# Side-chain replacements in a minibinder against cofilin

The site on fungal cofilin posed a mixed chemical problem: a binder had to cover nonpolar side chains on an exposed helix while accommodating the basic residues among them and the polar and acidic groups nearby.

Target sequence: MSRSGVAVADESMKAFNDLKLGKKYKFVLYGLNDSKTEIIVKETSDAQDYDAFLEKLPEDDCLYAVYDFEYEIGGNEGKRSKIIFYTWSPDTAPVRAKMVYASSKDALRRALNGVSTDIQGTDFSEVAYESVLDRVSKGAGSH

Starting binder, a helical design of 65 residues: GAAELRRKRRLYRRIFGLFEEFVERFDENEREASRLFNEFLRVEANGLDEAELRRVRDRLRALMQ

Predicted starting complex, target first:
Amino acid sequence: MSRSGVAVADESMKAFNDLKLGKKYKFVLYGLNDSKTEIIVKETSDAQDYDAFLEKLPEDDCLYAVYDFEYEIGGNEGKRSKIIFYTWSPDTAPVRAKMVYASSKDALRRALNGVSTDIQGTDFSEVAYESVLDRVSKGAGSH
Amino acid sequence: GAAELRRKRRLYRRIFGLFEEFVERFDENEREASRLFNEFLRVEANGLDEAELRRVRDRLRALMQ
Repeated sequence: MSRSGVAVADESMKAFNDLKLGKKYKFVLYGLNDSKTEIIVKETSDAQDYDAFLEKLPEDDCLYAVYDFEYEIGGNEGKRSKIIFYTWSPDTAPVRAKMVYASSKDALRRALNGVSTDIQGTDFSEVAYESVLDRVSKGAGSH
Repeated sequence: GAAELRRKRRLYRRIFGLFEEFVERFDENEREASRLFNEFLRVEANGLDEAELRRVRDRLRALMQ
């Protein structure tokens, strides 16, 4: 079962466009519904602090997320913004959940136009602000 | 090229199937299998290096003994 047949809910696409085009949200959290048939919005937020986003990542379960990541290059060159896609699969999440989220990722990721960077997070150090900043400021680090 | 990528993807899917077999035979929260699955996810995220895929496969097979 290397690829699931999950659908992407209309609300999931609307939330992404509200983040990307409408600038309504700073981040959106996604997950599977209870029957594992559809990727749905779990939460949206306009909280500007990156730590607010990190606090939403469960230590024992999986999520996907998108974040409108603002940063500066060179201090005085003004701000840059990139949309980051996260797959969150922490060590203490159940293996069955990790497997379902891994096989469902492409359904969501292919639907999200305008994502510049993909991050596979298995612990908080991989998704920490400085780690993400390093990835986006080096250009091709998204793979 | 495309043929090489398809071959690596087939190997990836085969290993994913081994993880599915492992979970059916053992507790899904088994710590070693869970860590190895995260390594497997990182191999995919970093370009499906064939040597790394084979290392994951061999380690998983050892756990299944």

All structures and effects on binding were computed, not measured, and reflect how a predictive model judged each interface. Every mutant was made from the best binder so far, called the baseline, and compared with it.

## 1. Positions 19 and 45

Replacing F with I at position 19 and A with P at position 45 made predicted binding much weaker. Binder F19 had only grazed target M99, as A45 had target Q120, and the mutant could not be placed reliably. Proline may have disrupted the second helix, although its effect was not isolated.

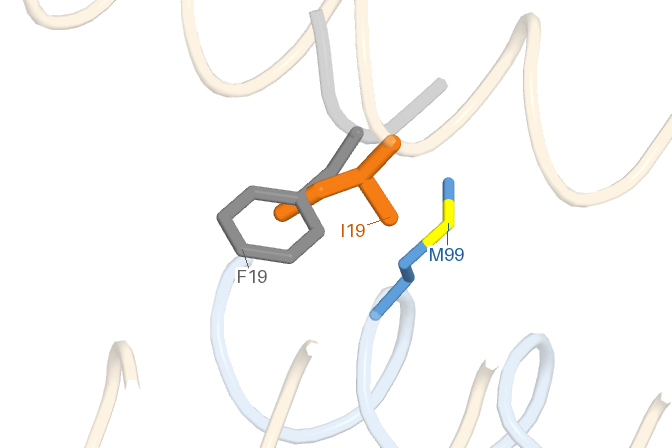
F to I at position 19 near target M99, with old side chains gray, new ones orange and target residues blue in all close-ups. Only one of the repeated predictions is pictured each time, with dashes for its possible hydrogen bonds; the description keeps to bonds found in a majority of the models.

## 2. Positions 13 and 37

With R to Y at position 13 and F to Y at position 37, predicted binding was far weaker. Binder R13 had rested against target S2, and F37 against target K98, M99 and A102. No dependable binding arrangement emerged, possibly because the largely nonpolar surroundings of position 37 disfavored a hydroxyl.

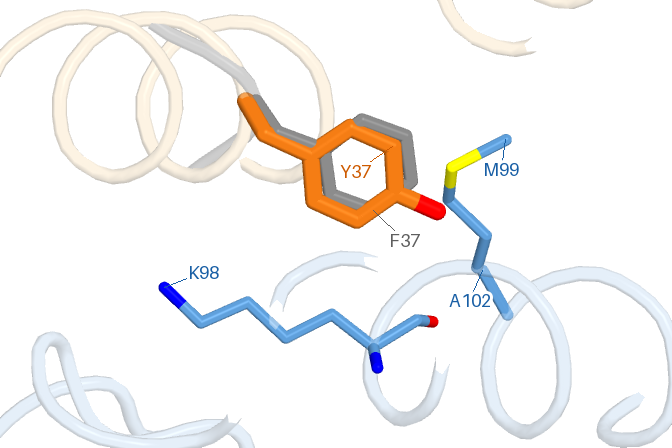
F to Y at position 37, overlaid on the earlier pose, with target K98, M99 and A102.

## 3. Positions 38 and 42

N to D at position 38, with R to Y at position 42, weakened predicted binding. Binder N38 had hydrogen-bonded to target D91, K98 and the S89 backbone. Aspartate formed a salt bridge with K98 but could not donate hydrogen bonds and brought negative charge near D91, a plausible penalty. Binder Y42 also lacked the arginine's hydrogen bond to target T122.

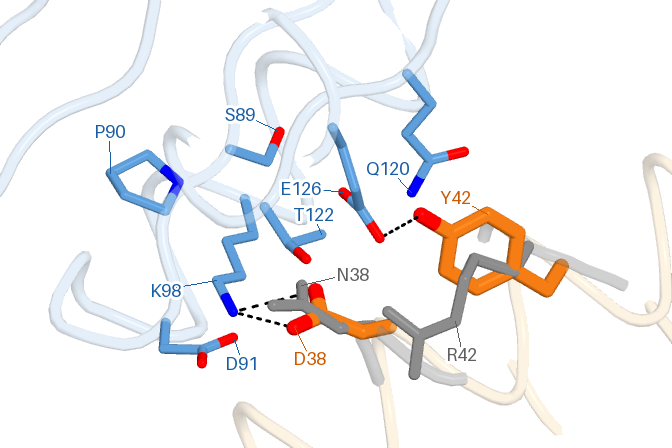
N to D at position 38 and R to Y at position 42, near target S89, D91, K98 and T122.

## 4. Positions 38 and 45

The mutant carrying N to Y at position 38 and A to Q at position 45 had much weaker predicted binding. Its placement was uncertain. Binder A45 had scarcely reached the target, so the likelier cause was a bulky ring disturbing the hydrogen bonds around position 38.

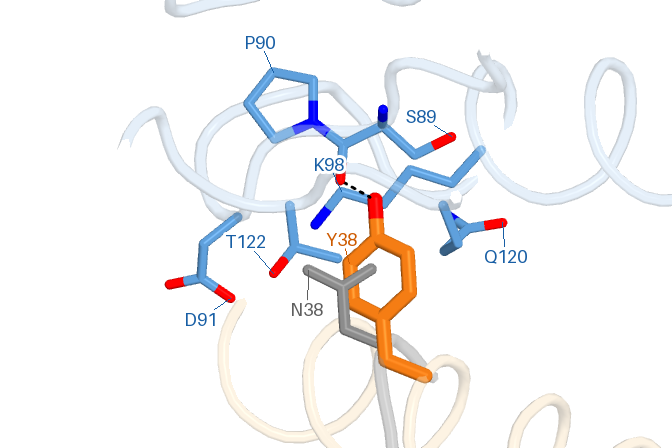
N to Y at position 38 among target S89, D91, K98 and T122.

## 5. Positions 13 and 41

R to D at position 13 and L to I at position 41 gave stronger predicted binding, and both entered the baseline. Binder I41 lay against target A102, whereas leucine had met Q120, and binder D13 only skimmed the target's N terminus. Binder loop residue E28 gained contact with target P94 and a hydrogen bond to the R96 backbone. Neither replacement could be credited alone.

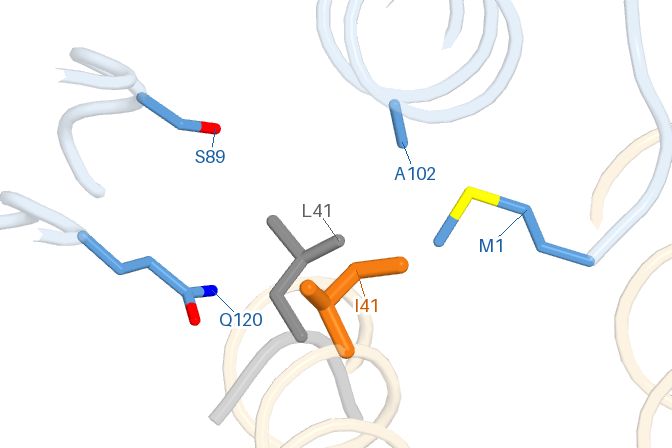
L to I at position 41, with target A102 and Q120.

## 6. Positions 19 and 24

After F to L at position 19 and E to K at position 24, predicted binding was far weaker. The smaller leucine largely withdrew from target M99, and the charge reversal removed a salt bridge to target R96. Binder E28 also lost its hold on target P94, V95 and R96. Any of these losses could have contributed.

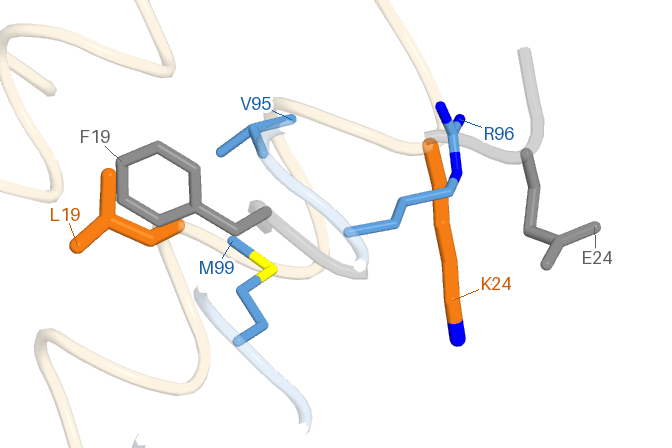
F to L at position 19 and E to K at position 24, with target V95, R96 and M99.

## 7. Positions 5 and 14

L to M at position 5 and R to E at position 14 left predicted binding essentially unchanged and were not retained. Neither position contacted cofilin consistently, before or after. Binder E30 gained a hydrogen bond to the target V95 backbone, perhaps offsetting those lost by binder E28.

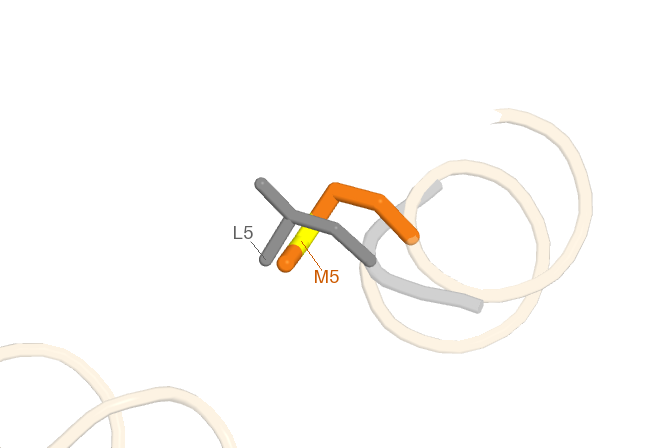
L to M at position 5, with no target residue near enough to draw.

## 8. Positions 29 and 34

Combining N to Y at position 29 with S to G at position 34 strengthened predicted binding, establishing a new baseline. Local contacts did not explain this: binder Y29 had no steady partner, and glycine gave up serine's side-chain hydrogen bonds to target D91, A93 and K98. The gain may have come from a shift of the binder, which brought its F16 against target R3 and A102 and its E20 into a salt bridge with R3, although its E28 lost contacts.

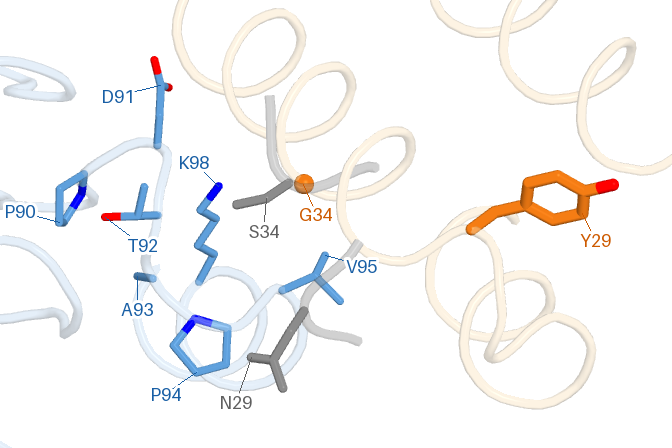
S to G at position 34 and N to Y at position 29, near target D91, A93, P94 and K98.

## 9. Positions 5 and 37

For L to R at position 5 with F to I at position 37, predicted binding was much weaker. No reliable complex was obtained. Since binder L5 lay outside the interface, the loss probably arose because isoleucine could not span target K98, M99 and A102 as the ring had.

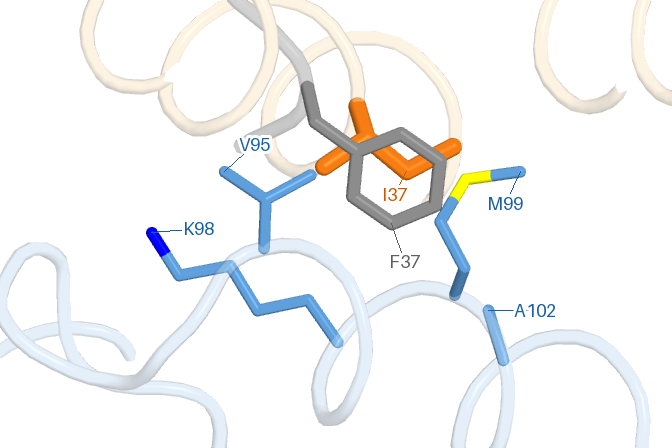
F to I at position 37, with target V95, K98, M99 and A102.

## 10. Positions 33 and 37

A to Y at position 33 and F to H at position 37 greatly weakened predicted binding. The binder's location became uncertain. Histidine may have been too polar for the patch around target M99, or tyrosine too large where alanine had just brushed target V95.

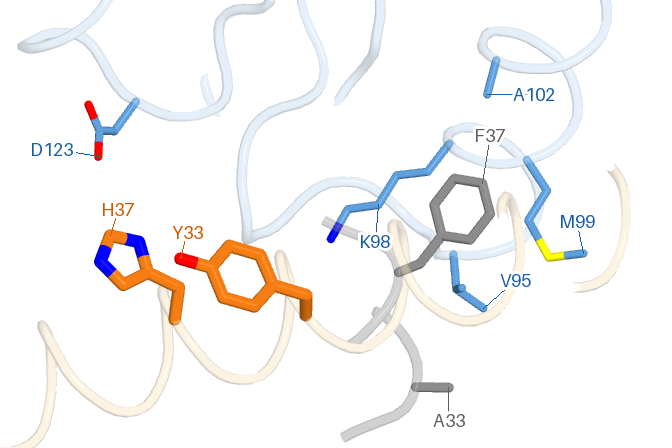
F to H at position 37 and A to Y at position 33, overlaid on the earlier pose, near target V95, K98, M99 and A102.

## 11. Positions 13 and 30

With D to E at position 13 and E to S at position 30, predicted binding was stronger, and this mutant became the baseline. Neither new side chain engaged cofilin steadily. However, as binder position 30 released target V95, binder E28 regained its contact with target P94 and its hydrogen bonds to the V95 and R96 backbone, suggesting an indirect benefit through the loop.

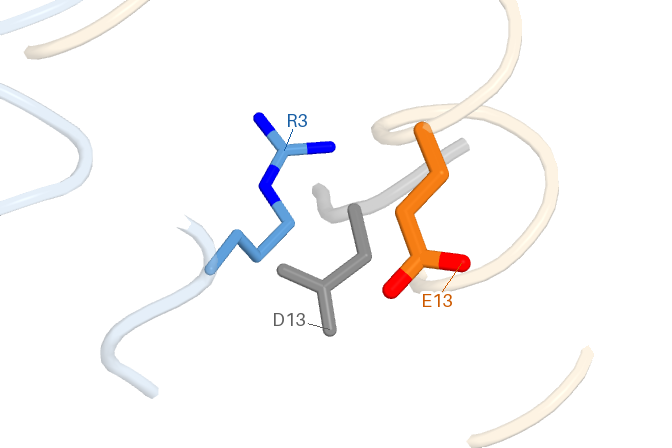
D to E at position 13 beside target R3.

## 12. Positions 13 and 29

E to D at position 13, together with Y to D at position 29, produced far weaker predicted binding. Binder Y29 had by now settled against target P94, a contact that aspartate lost. Hydrogen bonds from binder V23 and N38 to target R96 and K98, respectively, also disappeared. Because earlier baselines had tolerated D13, position 29 was the likelier cause.

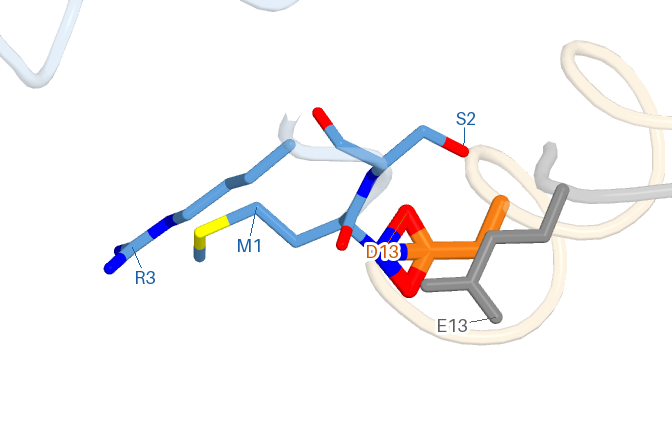
E to D at position 13, with target M1, S2 and R3.

## 13. Positions 41 and 46

The replacements I to L at position 41 and N to R at position 46 made predicted binding weaker. Leucine still met target A102, and position 46 remained without a steady partner, but binder R42 lost its contacts with target Q120. Together with mutant 5, this suggested that β-branched isoleucine seated the helix more favorably.

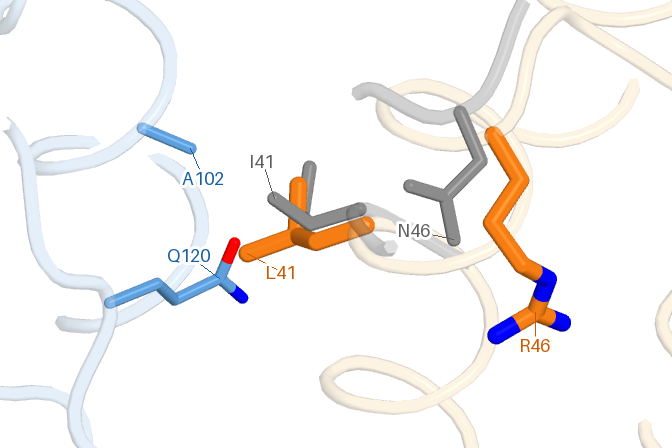
I to L at position 41 and N to R at position 46, with target A102 and Q120.

## 14. Positions 37 and 41

F to Y at position 37 and I to N at position 41 sharply weakened predicted binding. Both positions lost close contact with target A102, and binder R42 released target Q120. Polar groups were presumably poor partners for the alanine methyl.

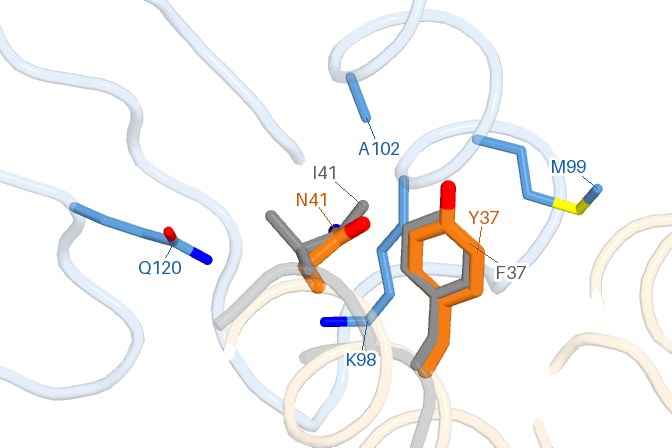
F to Y at position 37 and I to N at position 41, with target K98, M99, A102 and Q120.

## 15. Positions 29 and 34

Following Y to F at position 29 and G to T at position 34, predicted binding was much weaker. The binder shifted: its ring at position 29 moved from target P94 to V95 and M99, its T34 met target D91, and its F19 left M99. Added bulk at position 34 may have driven this rearrangement, though the missing hydroxyl at position 29 could also have mattered.

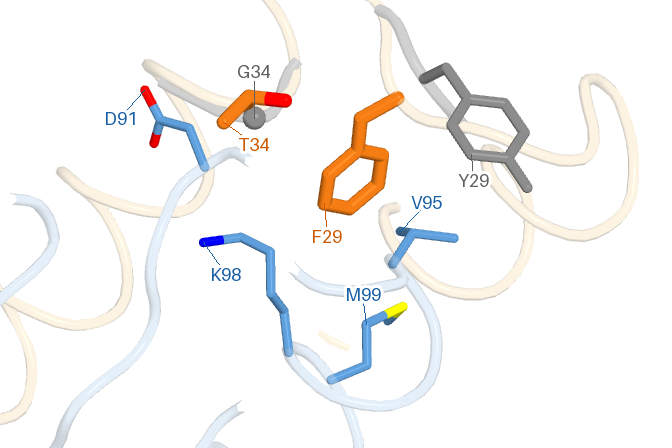
Y to F at position 29 and G to T at position 34, with the old binder overlaid on the new pose, near target D91, V95, K98 and M99.

## 16. Positions 35 and 44

R to S at position 35 and E to F at position 44 made no appreciable difference to predicted binding, so the baseline stood. The positions kept their respective contacts with target D91 and M1 despite very different chemistry, suggesting that both were permissive.

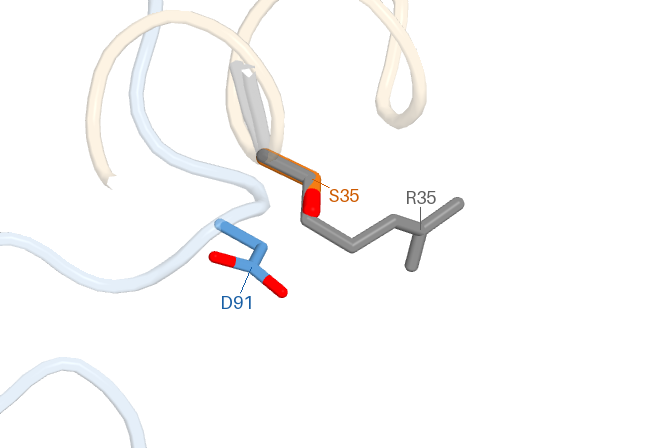
R to S at position 35 beside target D91.

## 17. Positions 13 and 33

Pairing E to L at position 13 with A to F at position 33 gave far weaker predicted binding. Binder L13 hardly reached target R3. Binder F33 gained packing against target V95, but binder F19 left target M99, and hydrogen bonds to target R96 and K98 were lost. As in mutant 10, a large ring at position 33 may have displaced its neighbors.

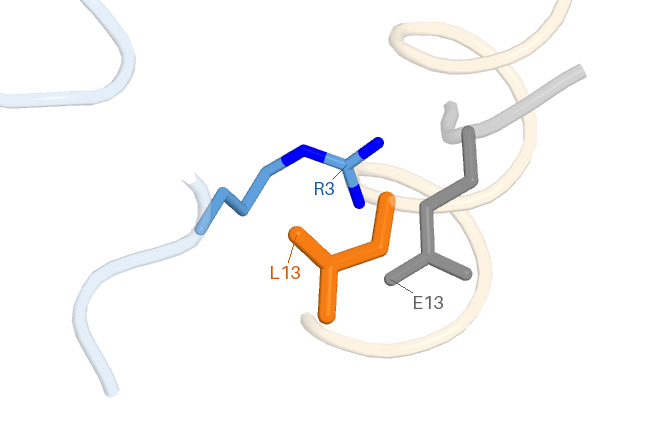
E to L at position 13 beside target R3.

## The resulting design

Mutant 11 was the best overall, with much stronger predicted binding than the starting binder. It carried R to E at position 13, N to Y at position 29, E to S at position 30, S to G at position 34 and L to I at position 41.

Final sequence: GAAELRRKRRLYERIFGLFEEFVERFDEYSREAGRLFNEFIRVEANGLDEAELRRVRDRLRALMQ

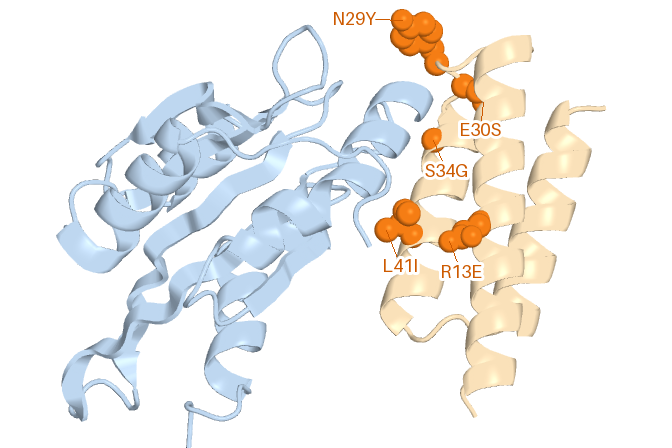
The final complex, with the target pale blue, the binder pale orange and side chains differing from the start as orange spheres.

The predictions favored nonpolar cover for the target helix, with binder F16, F19 and V23 around target M99, binder F37 across target K98, M99 and A102, and binder I41 against A102. At the edges they favored matched polar groups: a neutral amide at binder position 38 bridging target S89, D91 and K98, binder R42 reaching target Q120 and E126, and acidic binder E28 engaging target R96. In the binder loop, Y29 added packing against target P94.

Mutants fared worse in the predictions when they replaced binder F37, put an acid or ring at position 38, added bulk at 33 or 34, made 41 polar, reversed the charge at 24 or placed proline in the second helix. Because replacements came in pairs, these individual preferences remained inferences.